A minibinder against an HPr kinase/phosphorylase domain protein from Spiribacter

The target is an HPr kinase/phosphorylase C-terminal domain-containing protein from Spiribacter. The site lies toward the end of the chain shown, on a helix bearing both nonpolar and charged side chains and on the neighboring strand and loops.

Target sequence: MTQIPGTLVSVNGRGILLRGAAGMGKSDTVLMLLRDGHQLIADDAVDVTIAAGQLTGRSPAGTPGLLCLRGPGLFDVTRRFGPEATATSASIDWAVELTRERRPATSQTDWQSVVIAGIRIPQIALSPDRPVAELIQVLEVGTCD

Starting binder, a helical design of 67 residues: MSRRERRLRRLRERGRGMSIDELLRLYRRSKREIAREGDPERREDARAVQRVIARALIAVLAAEAAQ

Folding the sequences together gives this model.
Amino acid sequence: MTQIPGTLVSVNGRGILLRGAAGMGKSDTVLMLLRDGHQLIADDAVDVTIAAGQLTGRSPAGTPGLLCLRGPGLFDVTRRFGPEATATSASIDWAVELTRERRPATSQTDWQSVVIAGIRIPQIALSPDRPVAELIQVLEVGTCD
Amino acid sequence: MSRRERRLRRLRERGRGMSIDELLRLYRRSKREIAREGDPERREDARAVQRVIARALIAVLAAEAAQ
Repeated sequence: MTQIPGTLVSVNGRGILLRGAAGMGKSDTVLMLLRDGHQLIADDAVDVTIAAGQLTGRSPAGTPGLLCLRGPGLFDVTRRFGPEATATSASIDWAVELTRERRPATSQTDWQSVVIAGIRIPQIALSPDRPVAELIQVLEVGTCD
Repeated sequence: MSRRERRLRRLRERGRGMSIDELLRLYRRSKREIAREGDPERREDARAVQRVIARALIAVLAAEAAQ
């Protein structure tokens, strides 16, 4: 088991790893996804396990359902949004890099890849100046079929 | 080609000339349409429209990343 930095959410049954420097809007992105009925698995750090080439992420011990907000500090997602807003684990299916840096186009969807715990998964870069939570949902809709 | 398929093709063509903000407005509208539609067939038609808008948005995001 390996711990990696980042925040893991589940959108329409797929796990998305949010990556990026502090101040790039990960917590705000999570809050907006929660308001739209999606789930938080882990904030700030993700415990990762691998079985049959599949990445599974879970919250580190002592942090389930907690989201760190800059102002109020630790925020209890289950208390605020109900038990359906959290999950103990999810697959890690793709990643979002929150950055203001431009990235070259590499595919139709501008997907790149990243290696997480030895497994290669798709990644897309999104600017924090855009409505990232909404774009994540758009990406799920546009790749669904 | 069905009437539905022709409408979707025209939307795809139109979407190529739209800005991210315009496409986001269309996406938000499609989300509201799906939420209020009770008929399963019409709801699936609305989801098909939403998928076209989403794909157009993805394409525009990819084009901006290359600039």

All structures and binding outcomes described here are computed predictions, not measurements. In the starting model, binder helices 2 and 3 face the site. Each step applies one or more mutations to the parent sequence, meaning the best design up to that point, and is compared with it.

Step 1. Predicted binding affinity following R28Q turns out much lower. In the parent, R28 on binder helix 2 lies against target E134 and forms a salt bridge with it. The variant cannot be placed reliably on the target, plausibly because the shorter, neutral glutamine cannot supply that charge pairing. R28 is kept.

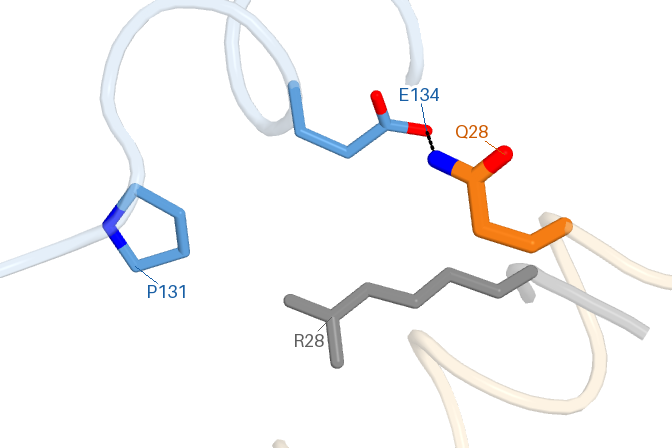
R28Q beside target P131 and E134, with the old side chain in gray, the new one in orange and target residues in blue. Here and below, any dashes link polar atoms that lie close in one sampled model; a bond that most other predictions lack is treated as absent in the text.

Step 2. For the A62H/E64Q variant, the modelled strength of binding shrinks. On binder helix 3, H62 retains alanine's contact with target D110, reaches W111, and hydrogen bonds to W111 and the D110 backbone. Binder Q64 makes a hydrogen bond to target R130 where glutamate made a salt bridge. The lost charge pair may outweigh the added contacts, although the two effects are not separated. Neither mutation is retained.

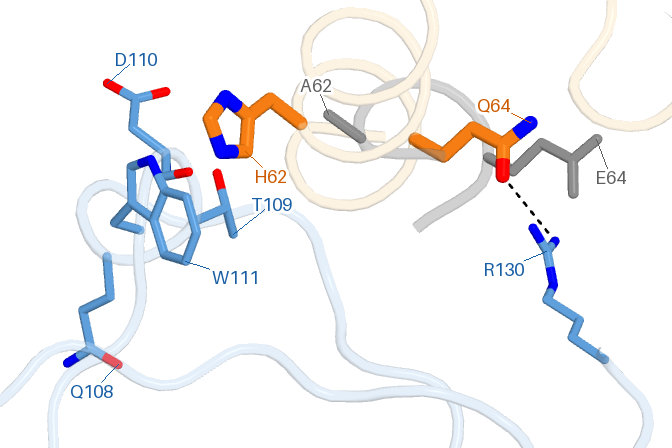
A62H/E64Q with target Q108, T109, D110, W111 and R130.

Step 3. R51K/L57I, when placed in the parent sequence, shifts predicted binding very favorably. On binder helix 3, R51 only grazes target V141 and C144, whereas K51 hydrogen bonds to the C144 backbone. Binder I57 rests on target V138, as leucine did. Elsewhere, binder R55 loses its own bond to C144, and binder L24 loses contact with target P131. The gain could reflect the lysine's hydrogen bond, a better fit of the β-branched isoleucine, or both. The pair is carried forward.

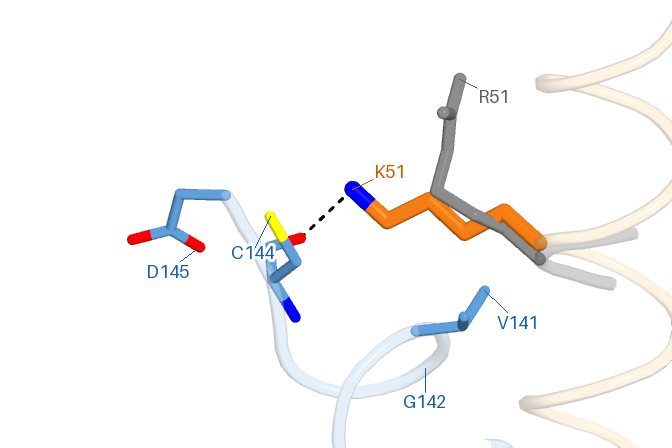
R51K with target V141, G142, C144 and D145.

Step 4. The modelled interface after A65W is plausibly about as stable as before. Near the end of binder helix 3, A65 shares a backbone hydrogen bond with target A105. Tryptophan instead lies against target W111, Q112, I124 and A125 and bonds to the A125 backbone. The contacts do not explain why this broader footprint brings no benefit, and A65 stays.

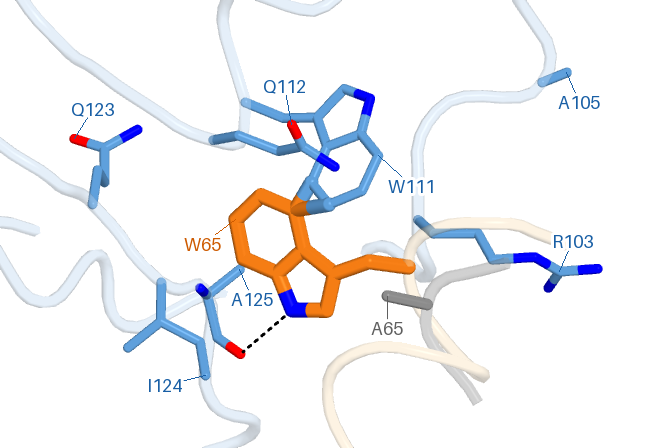
A65W among target R103, A105, W111, Q112, Q123, I124 and A125.

Step 5. Consider A54Y/A62L, which is predicted to hurt binding severely. On binder helix 3, the small A54 sits against target V138 and V141, while tyrosine meets V138, L139 and G142. Binder L62 exchanges alanine's faint contact with target W111 for T109, D110 and I124. The binder shifts, bringing its I20, L24 and L61 onto target R130, P131 and L135, respectively. Binder Q50 leaves target V141, and binder K51 and R55 lose their hydrogen bonds to the target backbone. Added bulk at either position may displace the helix. The parent is unchanged.

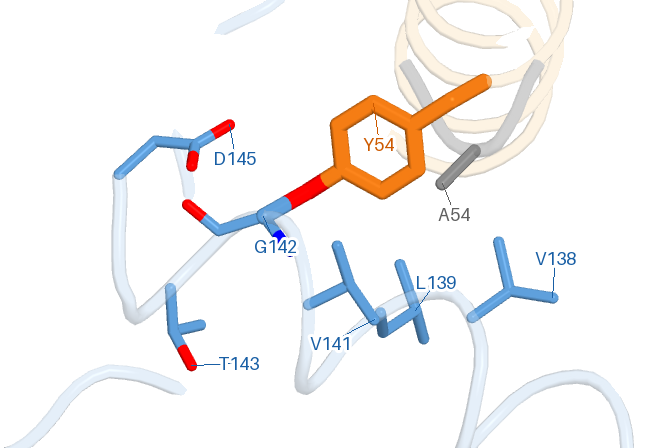
A54Y with target V138, L139, V141, G142, T143 and D145.

Step 6. E64S is expected to leave the binder less able to bind the target. The glutamate on helix 3 forms a salt bridge with target R130, which the short, uncharged serine scarcely reaches. Together with step 2, this suggests that the negative charge is useful here. E64 is kept.

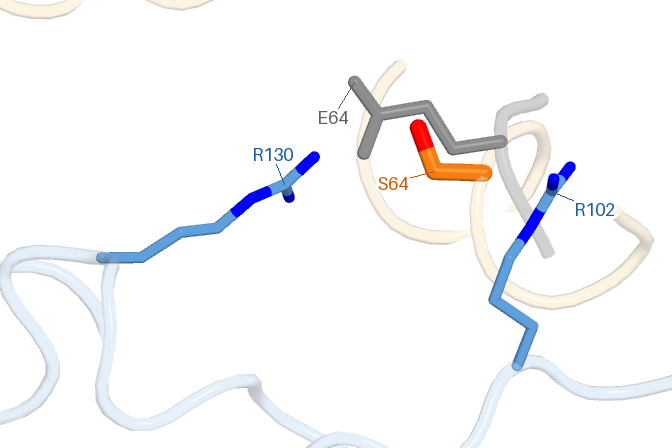
E64S near target R102 and R130.

Step 7. Computed affinity following R28N/R55A is far lower. The mutations remove the binder arginine that pairs with target E134 and the helix 3 arginine that lies on target G142 and bonds to its backbone. No dependable binding arrangement emerges. Step 1 suggests that the change at position 28 could suffice, so the cost of R55A is unknown. Both arginines remain.

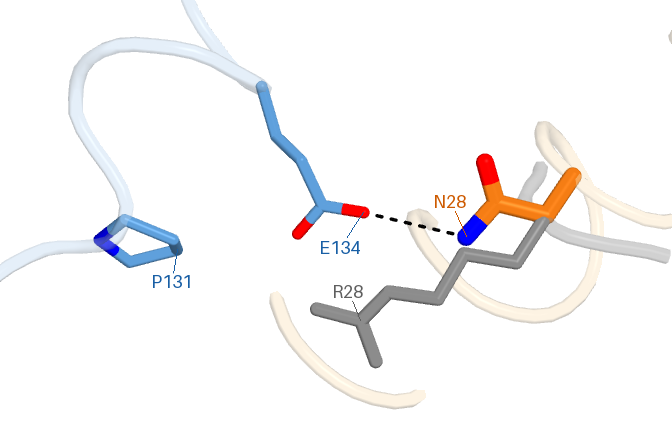
R28N beside target P131 and E134.

Step 8. For the R28W variant, predicted binding strength falls. Tryptophan still lies against target E134 but cannot form the salt bridge. The penalty is milder than those seen with glutamine or asparagine, which suggests that a large side chain preserves some useful packing, while arginine supplies both packing and charge. The mutation is dropped.

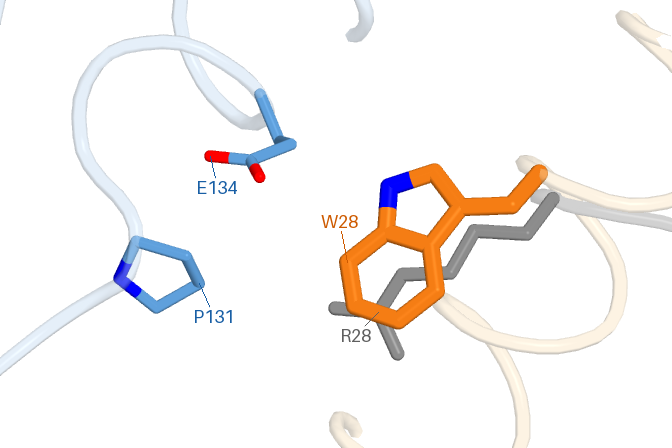
R28W beside target P131 and E134.

Step 9. Q50R, introduced into the parent sequence, shifts computed binding favorably. This helix 3 residue contacts target V141 both before and after, and binder A54 loses its contact with target V138. The long aliphatic stem of arginine may suit the valine, but the contacts offer no clear explanation. Q50R joins R51K/L57I in the parent sequence.

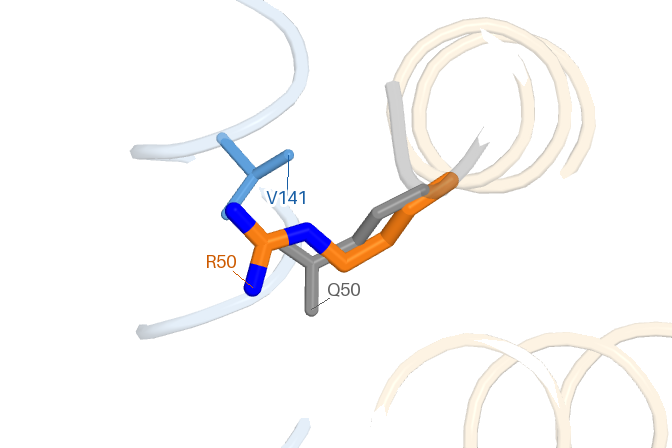
Q50R beside target V141.

Step 10. The interface after L61F is predicted to be much less stable. In the parent, L61 on binder helix 3 nestles against the target strand residues I124 and L126. Phenylalanine keeps L126 but leaves I124 for target R130 and L135. Since both side chains are nonpolar, the likely issue is shape, with a rigid ring fitting this patch less well than a branched chain. L61 stays.

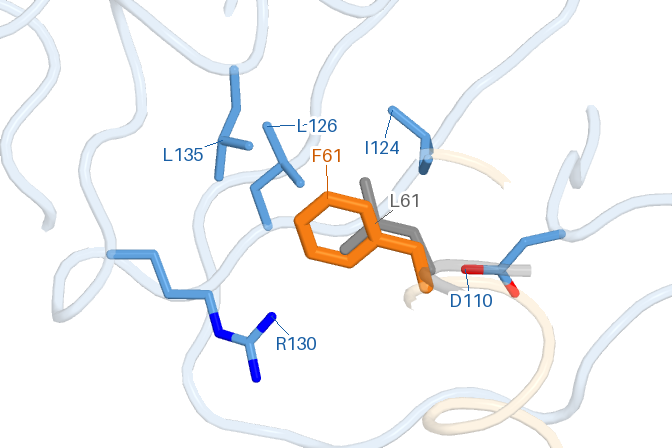
L61F among target D110, I124, L126, R130 and L135.

Step 11. Consider Y27F/R50Q, which makes essentially no difference to predicted binding. On binder helix 2, F27 extends tyrosine's contact with target V138 to Q137 and V141, while the restored binder Q50 still touches V141. Binder K31 gains a salt bridge to target D36 and a hydrogen bond to target Q137. Binder A54 regains target V138, but binder L61 leaves target I124 and L126. These gains and losses may cancel, and the parent is retained.

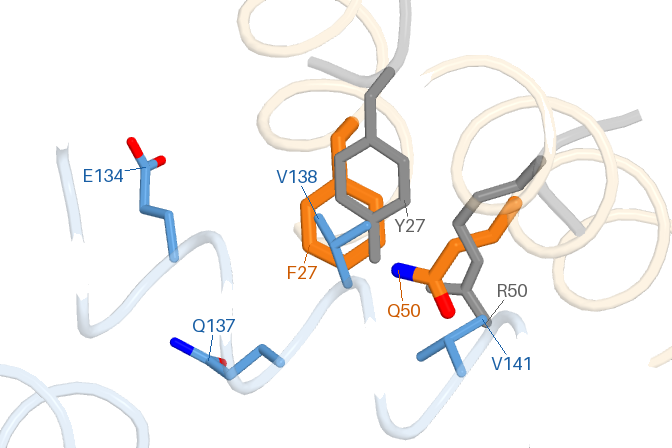
Y27F/R50Q with target E134, Q137, V138 and V141.

Step 12. L24I/Q67I is expected to leave the design much less able to bind. L24 on binder helix 2 covers target P131, E134 and L135, and isoleucine loses the E134 contact. The binder's terminal residue only skims the target, at R102 and R103 as glutamine and at R103, P104 and A105 as isoleucine. Altered branching at position 24 therefore seems the likelier cause, though it is not tested alone. Neither change is kept.

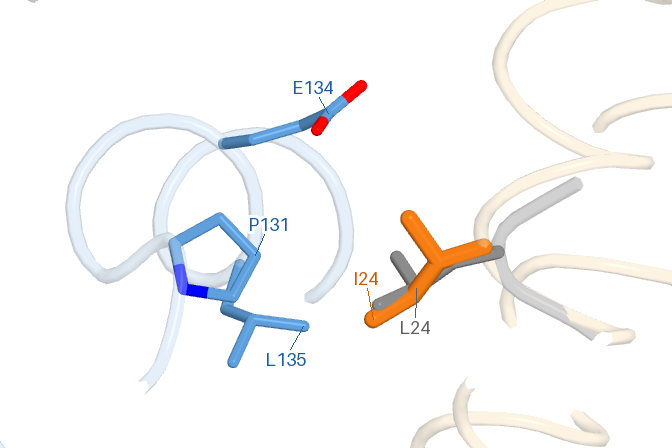
L24I with target P131, E134 and L135.

Step 13. Modelled affinity following I20V/L24N turns out far lower. Both positions are on binder helix 2, where I20 makes only marginal contact with target R130 and L24 sits on target P131, E134 and L135. The variant has no well-defined placement. A polar asparagine is probably ill suited to covering proline and leucine, although I20V may contribute. The parent stands.

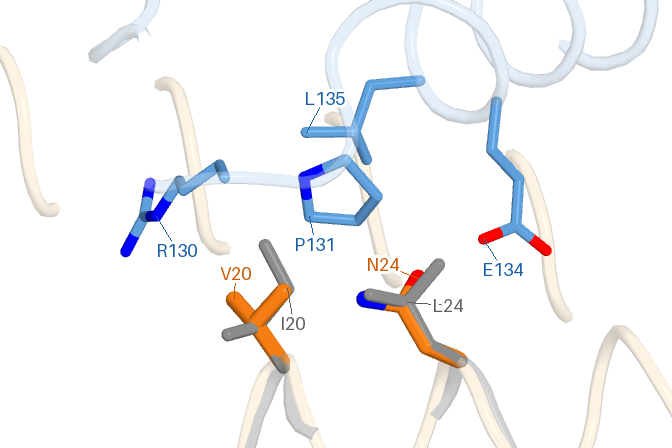
I20V/L24N overlaid on the parent's pose, with target R130, P131, E134 and L135.

Step 14. For the L61R/A66Y variant, the computed strength of binding shrinks sharply. Binder L61 rests on target I124 and L126, whereas A66, further along helix 3, has no persistent partner. The model cannot settle on a bound position for the variant. Placing a charge against the nonpolar strand is a plausible cause, but an effect of the tyrosine cannot be excluded. Both mutations are discarded.

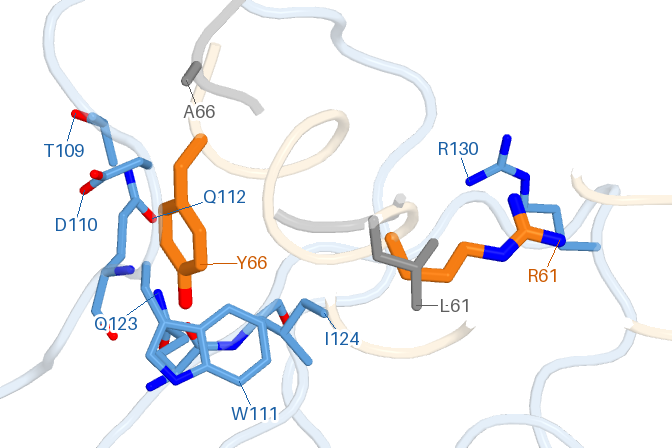
L61R/A66Y overlaid on the parent's pose, with target T109, D110, W111, Q112, Q123, I124 and R130.

Step 15. K51R/L61R, when placed in the parent sequence, shifts predicted binding very unfavorably. The binder gives up the lysine that bonds to target C144 and the leucine that covers target I124 and L126, and its placement again becomes uncertain. L61R is shared with step 14, which points toward the arginine at position 61 without isolating it. The parent is unchanged.

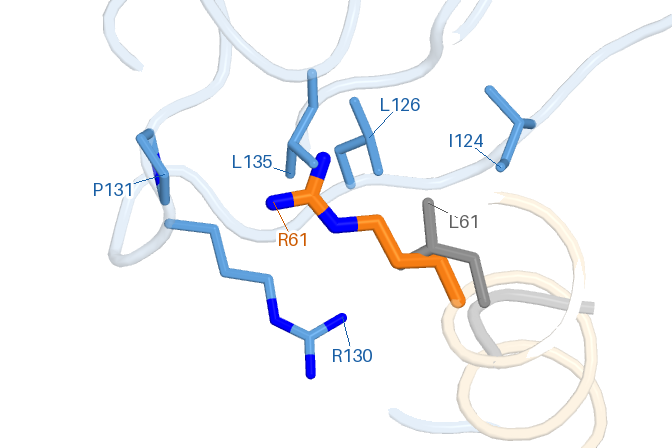
L61R overlaid on the parent's pose, with target I124, L126, R130, P131 and L135.

Step 16. The modelled interface after K51R/E64R is plausibly less stable. Binder R51 lacks lysine's hydrogen bond and merely brushes target V141 and C144. Binder R64 loses the salt bridge to target R130, whose like charge may repel it, and finds no lasting alternative. Binder Y27 gains contact with target V141, apparently without compensating. Either mutation could contribute to the decline, and neither is kept.

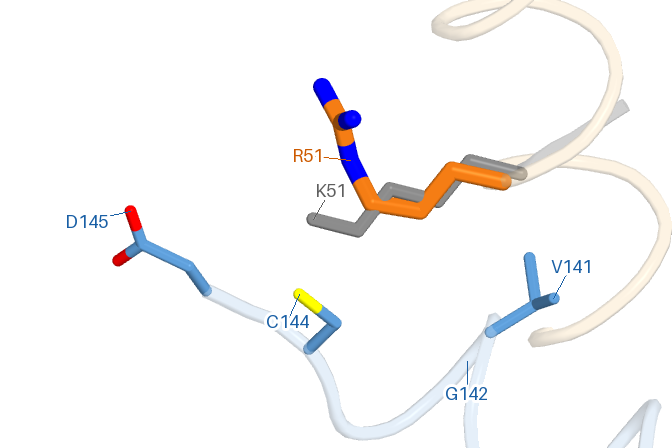
K51R with target V141, G142, C144 and D145.

Step 17. Consider Y27F alone, which leaves predicted binding about where it was. As in step 11, the ring adds target Q137 and V141 to V138, binder A54 regains V138, and binder L61 leaves target I124 and L126. Binder K31 now bonds to the backbone of target D36. The tyrosine hydroxyl thus appears dispensable. The similar result with Q50 in step 11 also suggests that the benefit of R50 depends on context. Y27 remains.

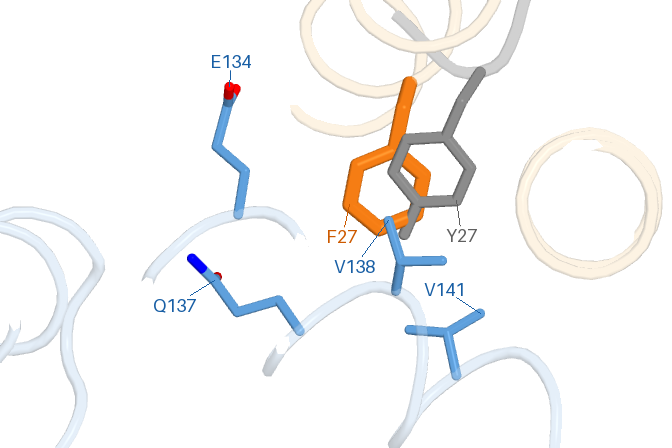
Y27F with target E134, Q137, V138 and V141.

Step 18. L24K/R55Q is predicted to leave the binder far less able to bind. Lysine introduces a charge where leucine covered target P131, E134 and L135, and glutamine replaces the arginine that bonds to the backbone of target G142. No reliable complex results. This agrees with the other variants at position 24, though the share due to R55Q is unresolved. Both are set aside.

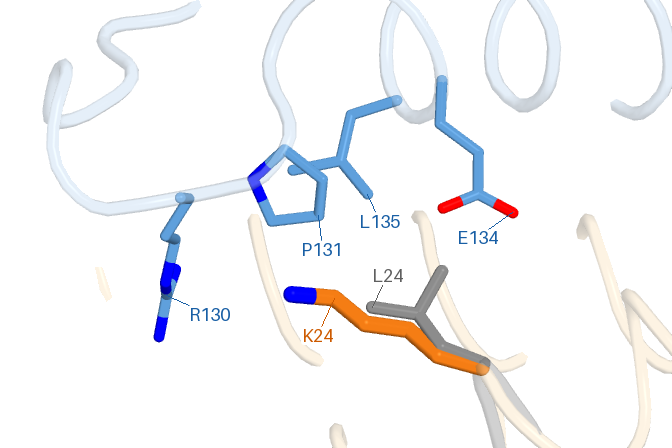
L24K overlaid on the parent's pose, with target R130, P131, E134 and L135.

The best design overall is Q50R/R51K/L57I. It is predicted to bind far better than the starting binder, and its interface is modelled with confidence.

Final sequence: MSRRERRLRRLRERGRGMSIDELLRLYRRSKREIAREGDPERREDARAVRKVIARAIIAVLAAEAAQ

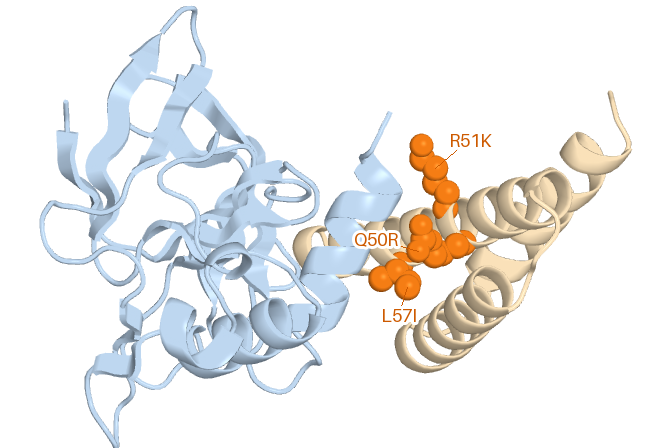
The final complex, with the target in pale blue, the binder in pale orange and the Q50R/R51K/L57I side chains as orange spheres.

The predictions favor a closely fitted nonpolar core for this target. Leucine is preferred at binder position 24, against target P131, E134 and L135, and at position 61, against target I124 and L126. Binder I57 and an aromatic residue at 27, either tyrosine or phenylalanine, cover target V138. The small binder A54 meets target V141, and binder I58, which is never varied, lies on target L139 and G142.

Around this core, the predictions favor complementary charges, with binder R28 opposite target E134 and binder E64 opposite target R130. Long basic side chains suit the end of the target helix and the loop after it: binder R50 lies on V141, while binder K51 and R55 hydrogen bond to the backbone of C144 and G142, respectively. The evidence for binder positions 24, 51, 54, 55 and 57 comes only from paired mutations.

The changes to avoid, as modelled, are removing either salt bridge, placing polar, charged or differently shaped side chains at the two leucine positions, and enlarging positions 54 and 62 together. Extra contacts near the end of binder helix 3 do not by themselves ensure better predicted binding.